Side-chain changes in an antibody Fv modelled against YtxJ

The target was the bacillithiol system redox-active protein YtxJ, from an unclassified Parcubacteria group organism: MKSLHKPEVWQKVLDESQEKPVILLKHSNSCPVSSDAHDKVKKLERQGAIKESMYILIVQNAREISDLVEDDLGVTHETPQVLVIRDGEAIYHKSHDDIDADELADEVIAAR

The starting antibody Fv was: VH: EVQLVQSGAEVKKPGASVKVSCKASGYTYTFRRTYWVRQAPGQGLEWIGEISARLGRTNFNEKFKSRATLTVDTSTSTAYLELSSLRSEDTAVYYCARILQFYYWGQGTLVTVSS VL: DIQMTQSPSSLSASVGDRVTITCKASQNIHYAVAWFQQKPGKAPKGLIRSEFELQSGVPSRFSGSGSGTDFTLTISSLQPEDFATYYCQQSKEPPLTFGQGTKVEIK

In silico complex, binder last:
């Protein structure tokens, strides 16, 4: 997964989303549930089922960027949170124990 | 520090339209979304909708979707709510809010609809 | 639509009292709850946003707790400036919805 830690990277995500879906994981280093979500998303990447770009935002390292993402997308901040971004919009989001790897893969495929 | 300044009070007749403005100043981020809420006298808060400045995309409470129009003028940092076909039950204070949804609120605009 | 139900609708309290206000969501919203204070003739003021983050300038006597469907706003020691109406609000999904409000009055 690529790191989302600067405004320039966020603009790149928005631009990339105009052509294909982009996956964003909001992660907290201090939360075991966030580690489980990270593992689920990482498993999709390793399995090769999803070729789309995957970004991780570590909230402790990038609070200003986390706020920018929340404001741009209009999706309430949560950790862990997974989002699928297409055409500059969050077309799918899930958080906490609702994060499901198969559902995420299906939504990414549908957004192609 | 962000400040949201709304247009002044309006008195309207049933069937008319009203357009409320919300101008932002003093912000440290490019603000992207404006949210609109109203409060009828003695009542609670009711979400009307929101608009993305970047996309021009709107999202409405279904109750208002047929009568409400949201617009943004980015050159003046001003958002607008227009509500048409006014009824007496539309009498309320109309608020704008911005940044992380409802972090900053405008002062409110009283719209009175009476015969 | 997610309904937010506050209780009580009103309460009377004295300065120094511990006050609790509850809010129940009609479905799981995890932590996507916010709390607002409103004084007569004024716009609402944010107190607590999602994940129980206290907004800047809000006194530490205000706190939020809960998860899923059951949420609580606590004022640990009520002050004279805290007599107001309080609203919860869910931001999990549109339409964004508010509780009906809880009026806190001087006993």
């Amino acid at each position: 997964m690529k790191s989302l830690h600067k405004p320039e990277v966020w603009q790149k995500v928005l631009d990339e989303s105009q052509e294909k879906p982009v996956i964003l994981l909001k992660h907290s280093n201090s939360c075991p549930v966030s580690s489980d979500a990270h593992d689920k998303v990482k498993k999709l990447e390793r399995q090769g089922a999803i070729k789309e770009s995957m970004y991780i935002l570590i909230v402790q390292n990038a609070r200003e960027i986390s706020d920018l993402v929340e404001d741009d997308l209009g999706v309430t901040h949560e950790t862990p949170q997974v989002l699928v971004i297409r055409d500059g919009e969050a077309i799918y989001h899930k958080s906490h124990d609702d994060i499901d790897a198969d559902e995420l893969a299906d939504e990414v495929i549908a957004a192609r | 520090e962000v400040q949201l300044v709304q247009s002044g009070a309006e008195v309207k007749k049933p069937g008319a339209s009203v357009k409320v403005s919300c101008k932002a100043s003093g912000y440290t981020y490019t603000f992207r979304r404006t949210y609109w809420v109203r409060q009828a006298p003695g009542q609670g808060l009711e979400w009307i909708g929101e608009i993305s400045a970047r996309l021009g995309r709107t999202n409405f409470n279904e109750k208002f979707k047929s009568r409400a129009t949201l617009t943004v003028d980015t050159s003046t940092s001003t958002a607008y709510l227009e509500l048409s076909s006014l009824r007496s039950e539309d009498t309320a204070v109309y608020y704008c809010a911005r940044i992380l949804q409802f972090y900053y609120w405008g002062q409110g605009t009283l719209v009175t609809v009476s015969s | 639509d997610i309904q937010m139900t506050q209780s009580p609708s009103s309460l009377s309290a004295s300065v120094g009292d511990r006050v609790t206000i509850t809010c129940k969501a009609s479905q799981n919203i995890h932590y996507a709850v916010a709390w607002f204070q409103q004084k007569p003739g004024k716009a609402p003021k944010g107190l607590i946003r999602s994940e129980f983050e206290l907004q800047s300038g809000v006194p530490s006597r205000f706190s939020g707790s809960g998860s899923g469907t059951d949420f609580t706003l606590t004022i640990s020691s009520l002050q004279p400036e805290d007599f107001a109406t309080y609203y919860c609000q869910q931001s999990k999904e549109p339409p964004l919805t508010f509780g009906q409000g809880t009026k806190v009055e001087i006993k």

The site comprised an acidic helix bearing D67, E70, D71 and D72, the following loop from G74 to T79, and flanking patches around E89 and H96. Binder residues are marked VH or VL and numbered sequentially along each chain; unmarked residues belong to the target. All structures and changes in binding were computed, and none was measured.

(1) VL A32L enlarged a CDR-L1 alanine that only grazed T76. With this change in place, the binder was predicted to underperform the parent, which was kept. The leucine lay against T76 and E78, but the pose shifted and VH R32 lost its salt bridge to D72. The extra bulk probably could not fit without moving the Fv.

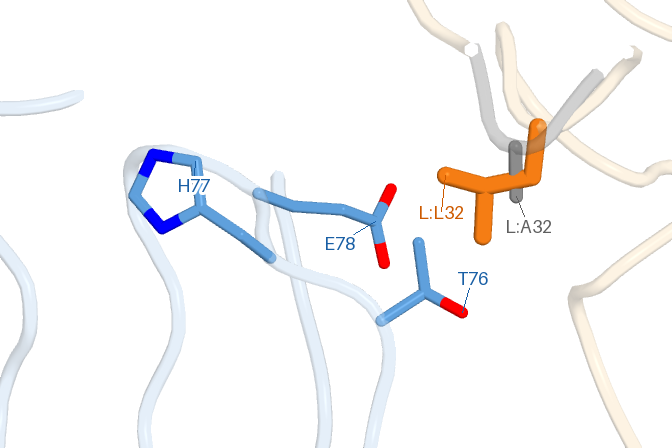
VL A32L beside T76, H77 and E78, with the old side chain gray, the new one orange and target residues blue. Only one of the repeated predictions is pictured each time, with dashes for its possible hydrogen bonds; a bond that most other predictions lack is treated as absent in the text.

(2) VL P94R replaced a CDR-L3 proline that had no lasting contact with the target. In the calculation, the change appeared to boost binding, and this design became the parent. The arginine formed a hydrogen bond to the backbone of G74. Its length presumably brought a donor within reach of the loop, and its charge suited the acidic surroundings.

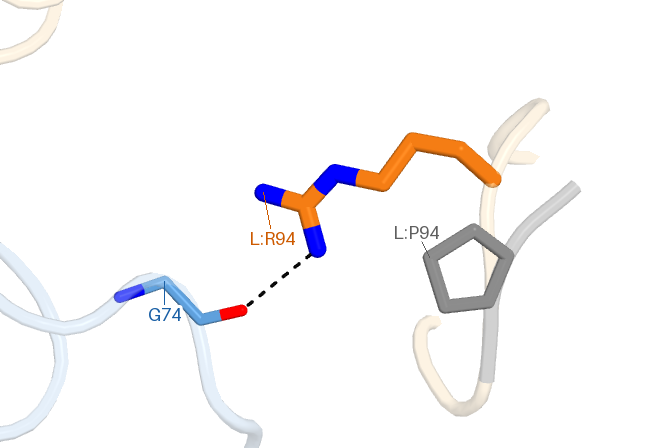
VL P94R beside G74.

(3) VL S50H and VL E51Y altered neighbours in CDR-L2. The serine had hydrogen-bonded to the H77 backbone, while the glutamate had bonded to H96 and rested against the like-charged E78. Given both changes, the design was expected to fall short of the parent in binding and was set aside. The histidine bonded to E70 and touched H77, but the tyrosine found no steady partner. The lost hydrogen bonds may have outweighed any relief of charge repulsion.

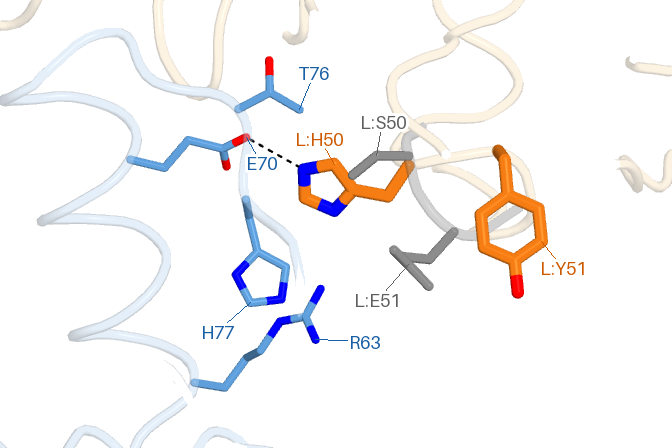
VL S50H and VL E51Y near R63, E70, T76 and H77, with the old binder overlaid on the new pose.

(4) VL H30N and VL Y31A replaced a CDR-L1 histidine hydrogen-bonded to D98 and a tyrosine lying against H96. The predicted effect was improved engagement relative to the parent, and both changes were carried forward. The asparagine took over both contacts, the alanine backbone bonded to E78, and VL E51 gained a bond to the T79 backbone. Smaller side chains may have let the loops settle together, though neither change could be credited alone.

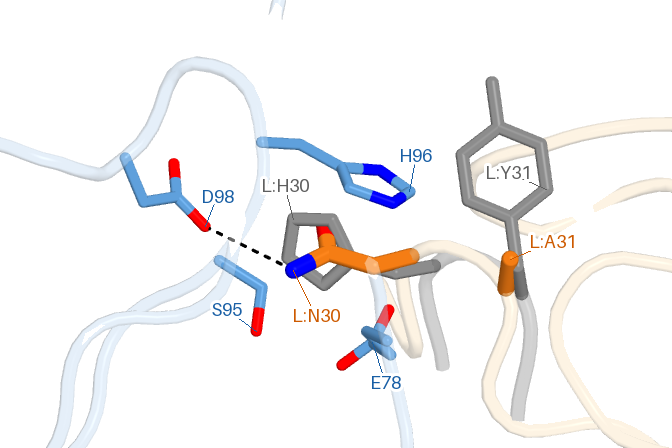
VL H30N and VL Y31A near E78, S95, H96 and D98.

(5) VH F31L and VL F52G removed two phenylalanines, one in CDR-H1 brushing L68 and D71, the other in CDR-L2 without regular target contact. With these in place, modelled binding fell far below the parent's, and the pair was dropped. Neither new residue engaged the target, and VL K92 lost its salt bridge to E78. Direct contacts explained little; one or both rings may have supported loop shape.

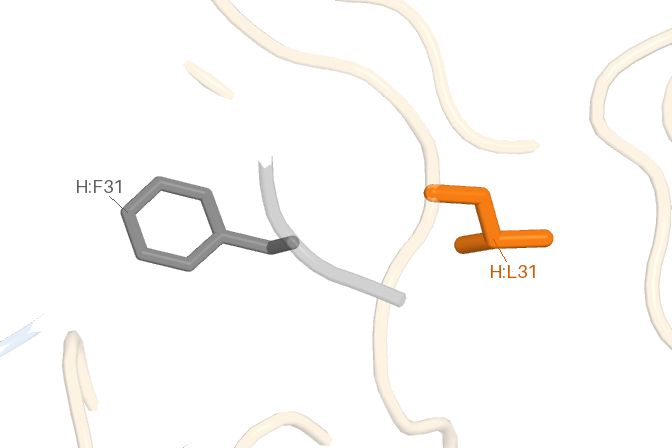
VH F31L, with the old binder overlaid on the new pose and no target residue close enough to draw.

(6) VH Y29S in CDR-H1 accompanied VH I99N and VH L100I in CDR-H3. Only the leucine had consistently touched the target in the parent, at E70 and G74. Together the changes were computed to strengthen binding, giving a new parent. The serine stayed free, the asparagine hydrogen-bonded to E70, and the isoleucine added V75 and T76 to the leucine's contacts. A donor for the carboxylate and a better fit against the loop were both plausible contributors.

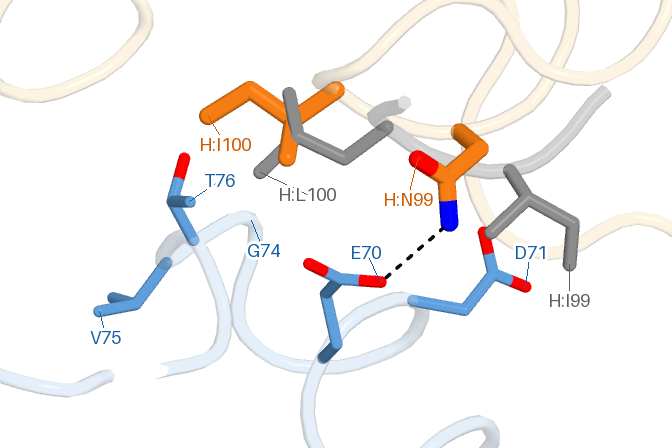
VH I99N and VH L100I among E70, D71, G74, V75 and T76.

(7) VH I100K replaced that isoleucine, alongside VL N28H and VL E51H. The CDR-L1 asparagine had skimmed D98, and the glutamate had contacted E78, T79 and H96. The design was expected to fall far short of the parent in binding and was discarded. The lysine exchanged its predecessor's packing for a salt bridge to D67, VL H28 remained marginal, and VL H51 lacked the bond to H96. A more complementary charge apparently did not compensate for lost fit.

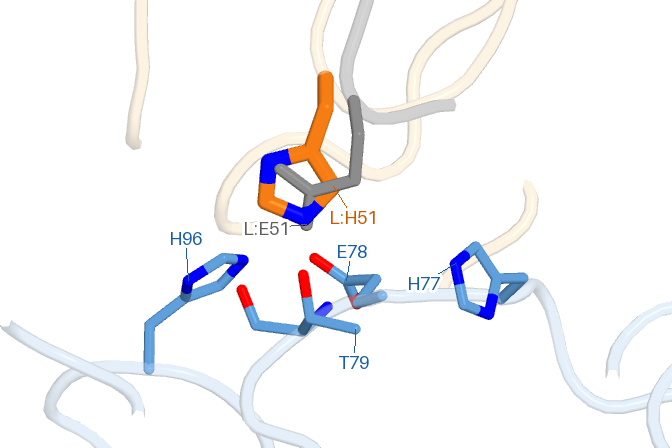
VL E51H near H77, E78, T79 and H96.

(8) VH R98N removed a CDR-H3 arginine paired with D71, and VL A32Y enlarged the alanine now resting on T76. Predicted engagement was greatly reduced, so the parent stood. The asparagine made no stable contact, although the tyrosine met T76 and E78 and hydrogen-bonded to Q81 and S95. VH R33 and VH R54 also lost bonds to the helix backbone. The missing salt bridge, crowding at VL 32, or both could have been responsible.

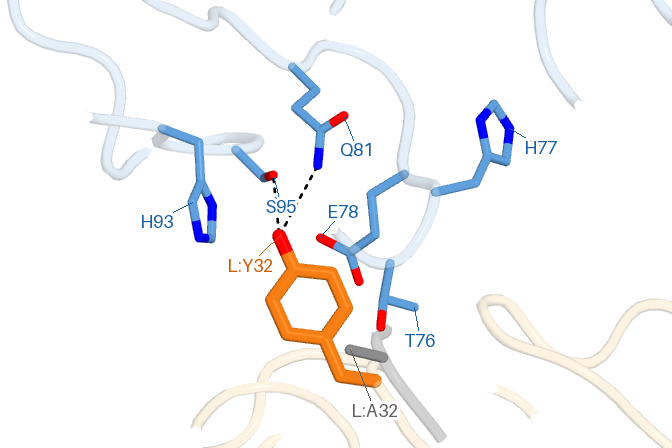
VL A32Y among T76, H77, E78, Q81, H93 and S95.

(9) VH R33K changed a CDR-H1 arginine bonded to the backbones of D71, D72 and L73, while VL R49F changed a framework arginine paired with D67. With both in place, the binder was predicted to trail the parent by a wide margin, and neither was kept. The lysine held only D71, and the phenylalanine had no steady partner. The loss probably reflected the broken ion pair, lysine's inability to span several carbonyls as a guanidinium group can, or both.

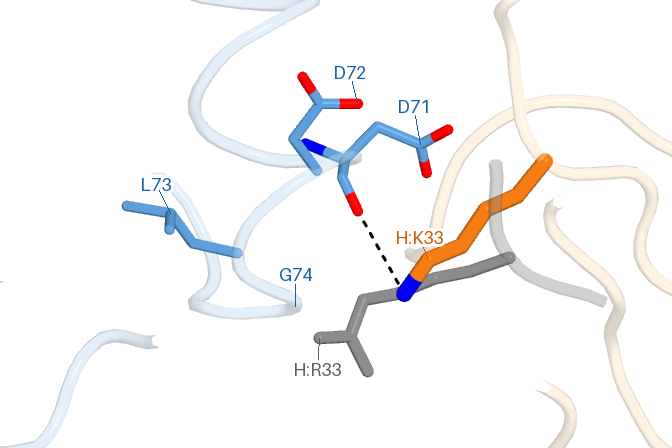
VH R33K beside D71, D72, L73 and G74.

(10) VH R32P in CDR-H1 and VH R54F in CDR-H2 replaced arginines salt-bridged to D72; the latter had also touched L14 and bonded to the D72 and G88 backbones. In the model, the pair appeared to compromise binding and was not retained. The proline merely grazed D72, and the phenylalanine lay against D87. Depriving D72 of these positive partners was a likely cost.

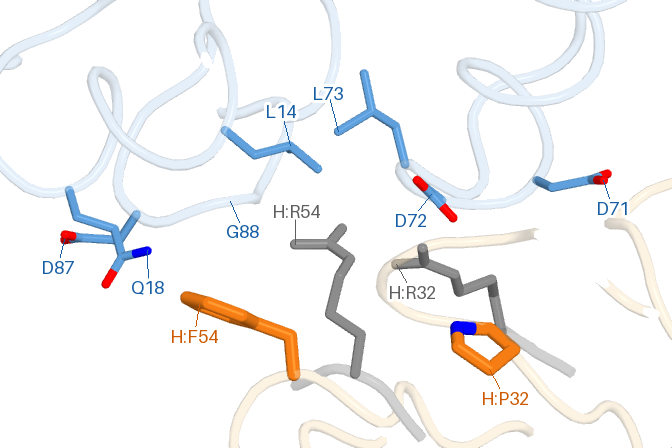
VH R32P and VH R54F near L14, D71, D72, D87 and G88.

(11) VH S29Y and VL A31Y restored two starting tyrosines, together with VH N99G. The serine had been free, the alanine backbone bonded to E78, and the asparagine bonded to E70. The design was expected to roughly equal the parent in binding and did not replace it. VL Y31 kept the backbone bond and added packing with H96, while VH Y29 and VH G99 made only glancing contacts. New packing by CDR-H1 on the helix may have offset the lost bond to E70.

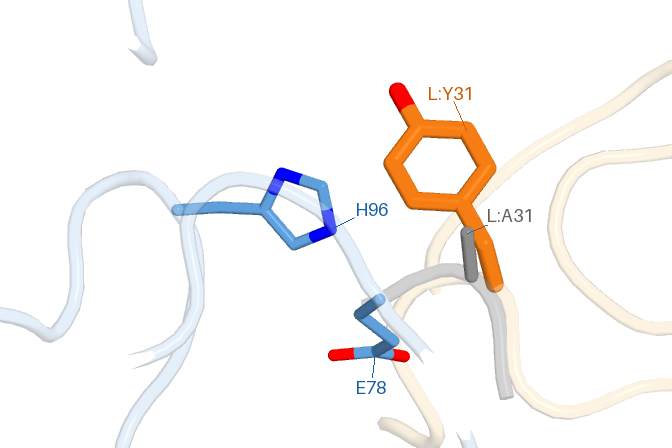
VL A31Y beside E78 and H96.

(12) VH L55I exchanged a CDR-H2 leucine lying against E89 for its isomer. Computed engagement was comparable to that of the parent, which was retained. The isoleucine made the same contact, suggesting that the position of the branch mattered little here.

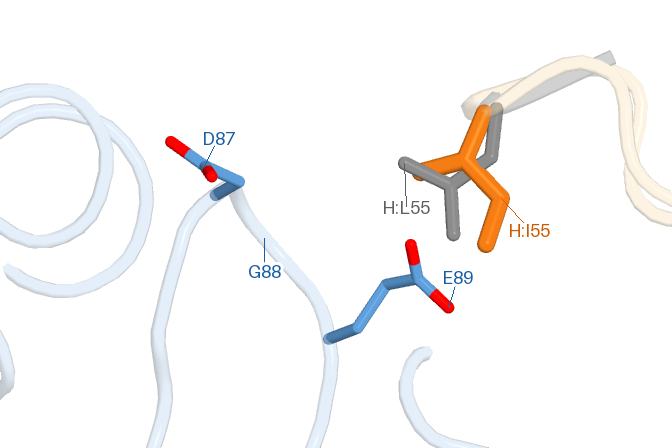
VH L55I beside D87, G88 and E89.

(13) VL N30H returned histidine to a position where asparagine touched H96 and bonded to D98. With it in place, the binder was predicted to about match the parent, and the asparagine stayed. The histidine kept the H96 contact without the D98 bond, while VL K92 gained a bond to S95. The bond to D98 thus seemed replaceable.

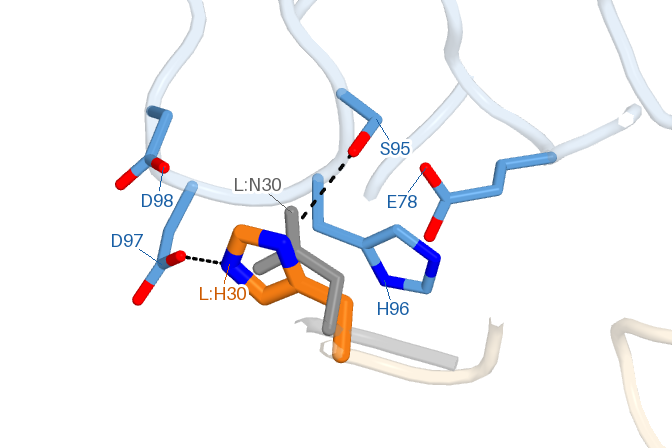
VL N30H near E78, S95, H96, D97 and D98.

(14) VH R33W and VL E51Y replaced the arginine bonded to the backbone from D71 to L73 and the glutamate bonded to T79 and H96. The changes were computed to weaken binding and were dropped. The tryptophan still touched G74 but bonded only to D72. The tyrosine bonded to E78 and H96 but not T79, and VL A31 lost its bond to E78. Both rings found partners, yet probably compensated poorly for the lost backbone bonds.

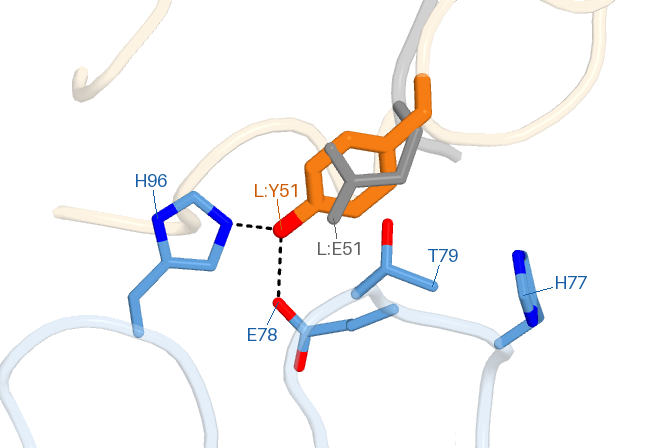
VL E51Y near H77, E78, T79 and H96.

(15) VH I100G removed the side chain nestled against E70 and G74 to T76, and VL N30R replaced the asparagine contacting H96 and D98. Given these changes, the design was expected to bind less well than the parent and was set aside. The arginine formed a salt bridge to D98, but the glycine scarcely reached the helix, and VH N99 lost its bond to E70. A peripheral ion pair apparently could not make up for central packing.

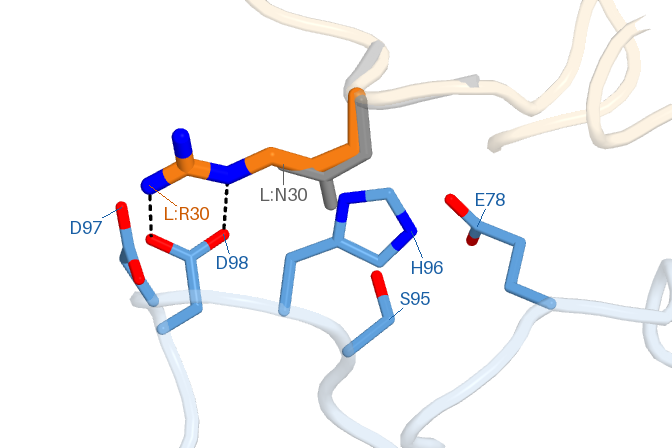
VL N30R near E78, S95, H96, D97 and D98.

(16) VL I29A shortened a CDR-L1 isoleucine in only faint contact with E78. Predicted engagement was sharply reduced relative to the parent, and the isoleucine was kept. The alanine made no lasting contact, neighbouring VL N30 let go of H96 and D98, and VH R33 lost its bond to the D71 backbone. The isoleucine most likely anchored its loop from within.

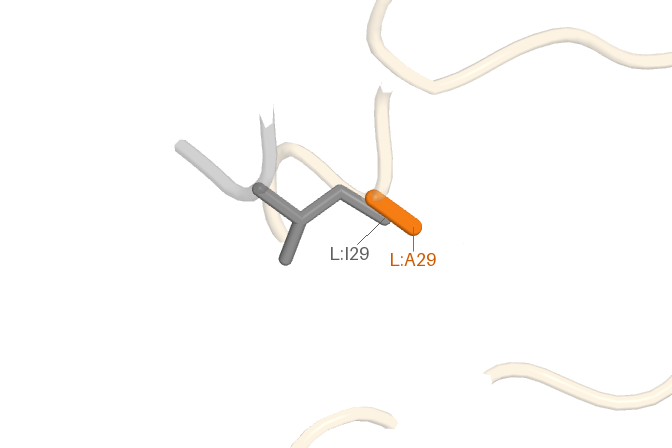
VL I29A, with no target residue close enough to draw.

(17) VL I29P, VL A31P and VL R94L replaced the same isoleucine, the alanine whose backbone bonded to E78, and the arginine bonded to G74. With all three in place, the binder was predicted to be far weaker than the parent, and none was adopted. VL P29 and VL L94 had no steady contacts, while VL P31 touched E78 without a hydrogen bond, consistent with proline's lack of an amide hydrogen. Lost donors and a distorted CDR-L1 could each have contributed.

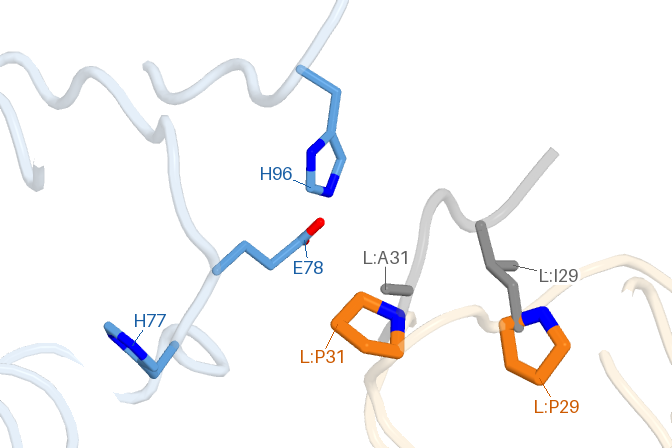
VL I29P and VL A31P near H77, E78 and H96.

Design 6 was the best overall, carrying VH Y29S, VH I99N, VH L100I, VL H30N, VL Y31A and VL P94R. It was predicted to bind far better than the starting Fv, and its interface was modelled with confidence. Its sequence was: VH: EVQLVQSGAEVKKPGASVKVSCKASGYTSTFRRTYWVRQAPGQGLEWIGEISARLGRTNFNEKFKSRATLTVDTSTSTAYLELSSLRSEDTAVYYCARNIQFYYWGQGTLVTVSS VL: DIQMTQSPSSLSASVGDRVTITCKASQNINAAVAWFQQKPGKAPKGLIRSEFELQSGVPSRFSGSGSGTDFTLTISSLQPEDFATYYCQQSKERPLTFGQGTKVEIK

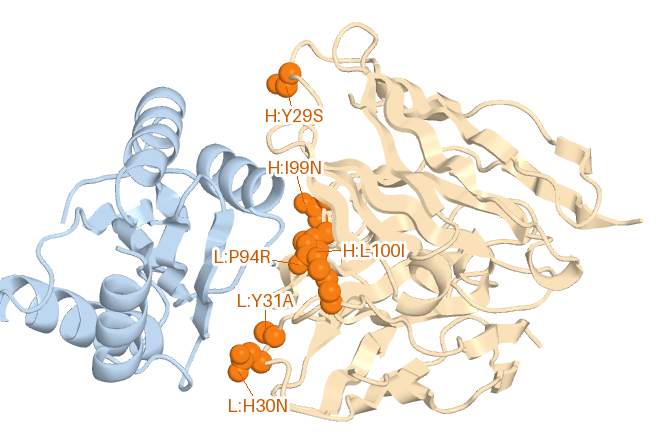
The whole final complex, with the target pale blue, the binder pale orange and side chains differing from the start as orange spheres.

The predictions favored arginines along the acidic helix: VH R32 and VH R54 at D72, VH R98 at D71, VL R49 at D67, and VH R33 and VL R94 at the backbone from D71 to G74. Of these, only VL R94 was tested alone. Centrally they favored a branched hydrophobic residue at VH 100 and a small one at VL 32, both against T76, with VL E51 bonding to T79 and H96 despite the nearby E78. VH 55 accepted leucine or isoleucine, and VL 30 asparagine or histidine.

The predictions disfavored bulk at VL 32, trading packing or backbone hydrogen bonds for extra charge, and trimming hydrophobic residues that seemed idle at the interface, most clearly VL I29 and possibly VH F31 or VL F52.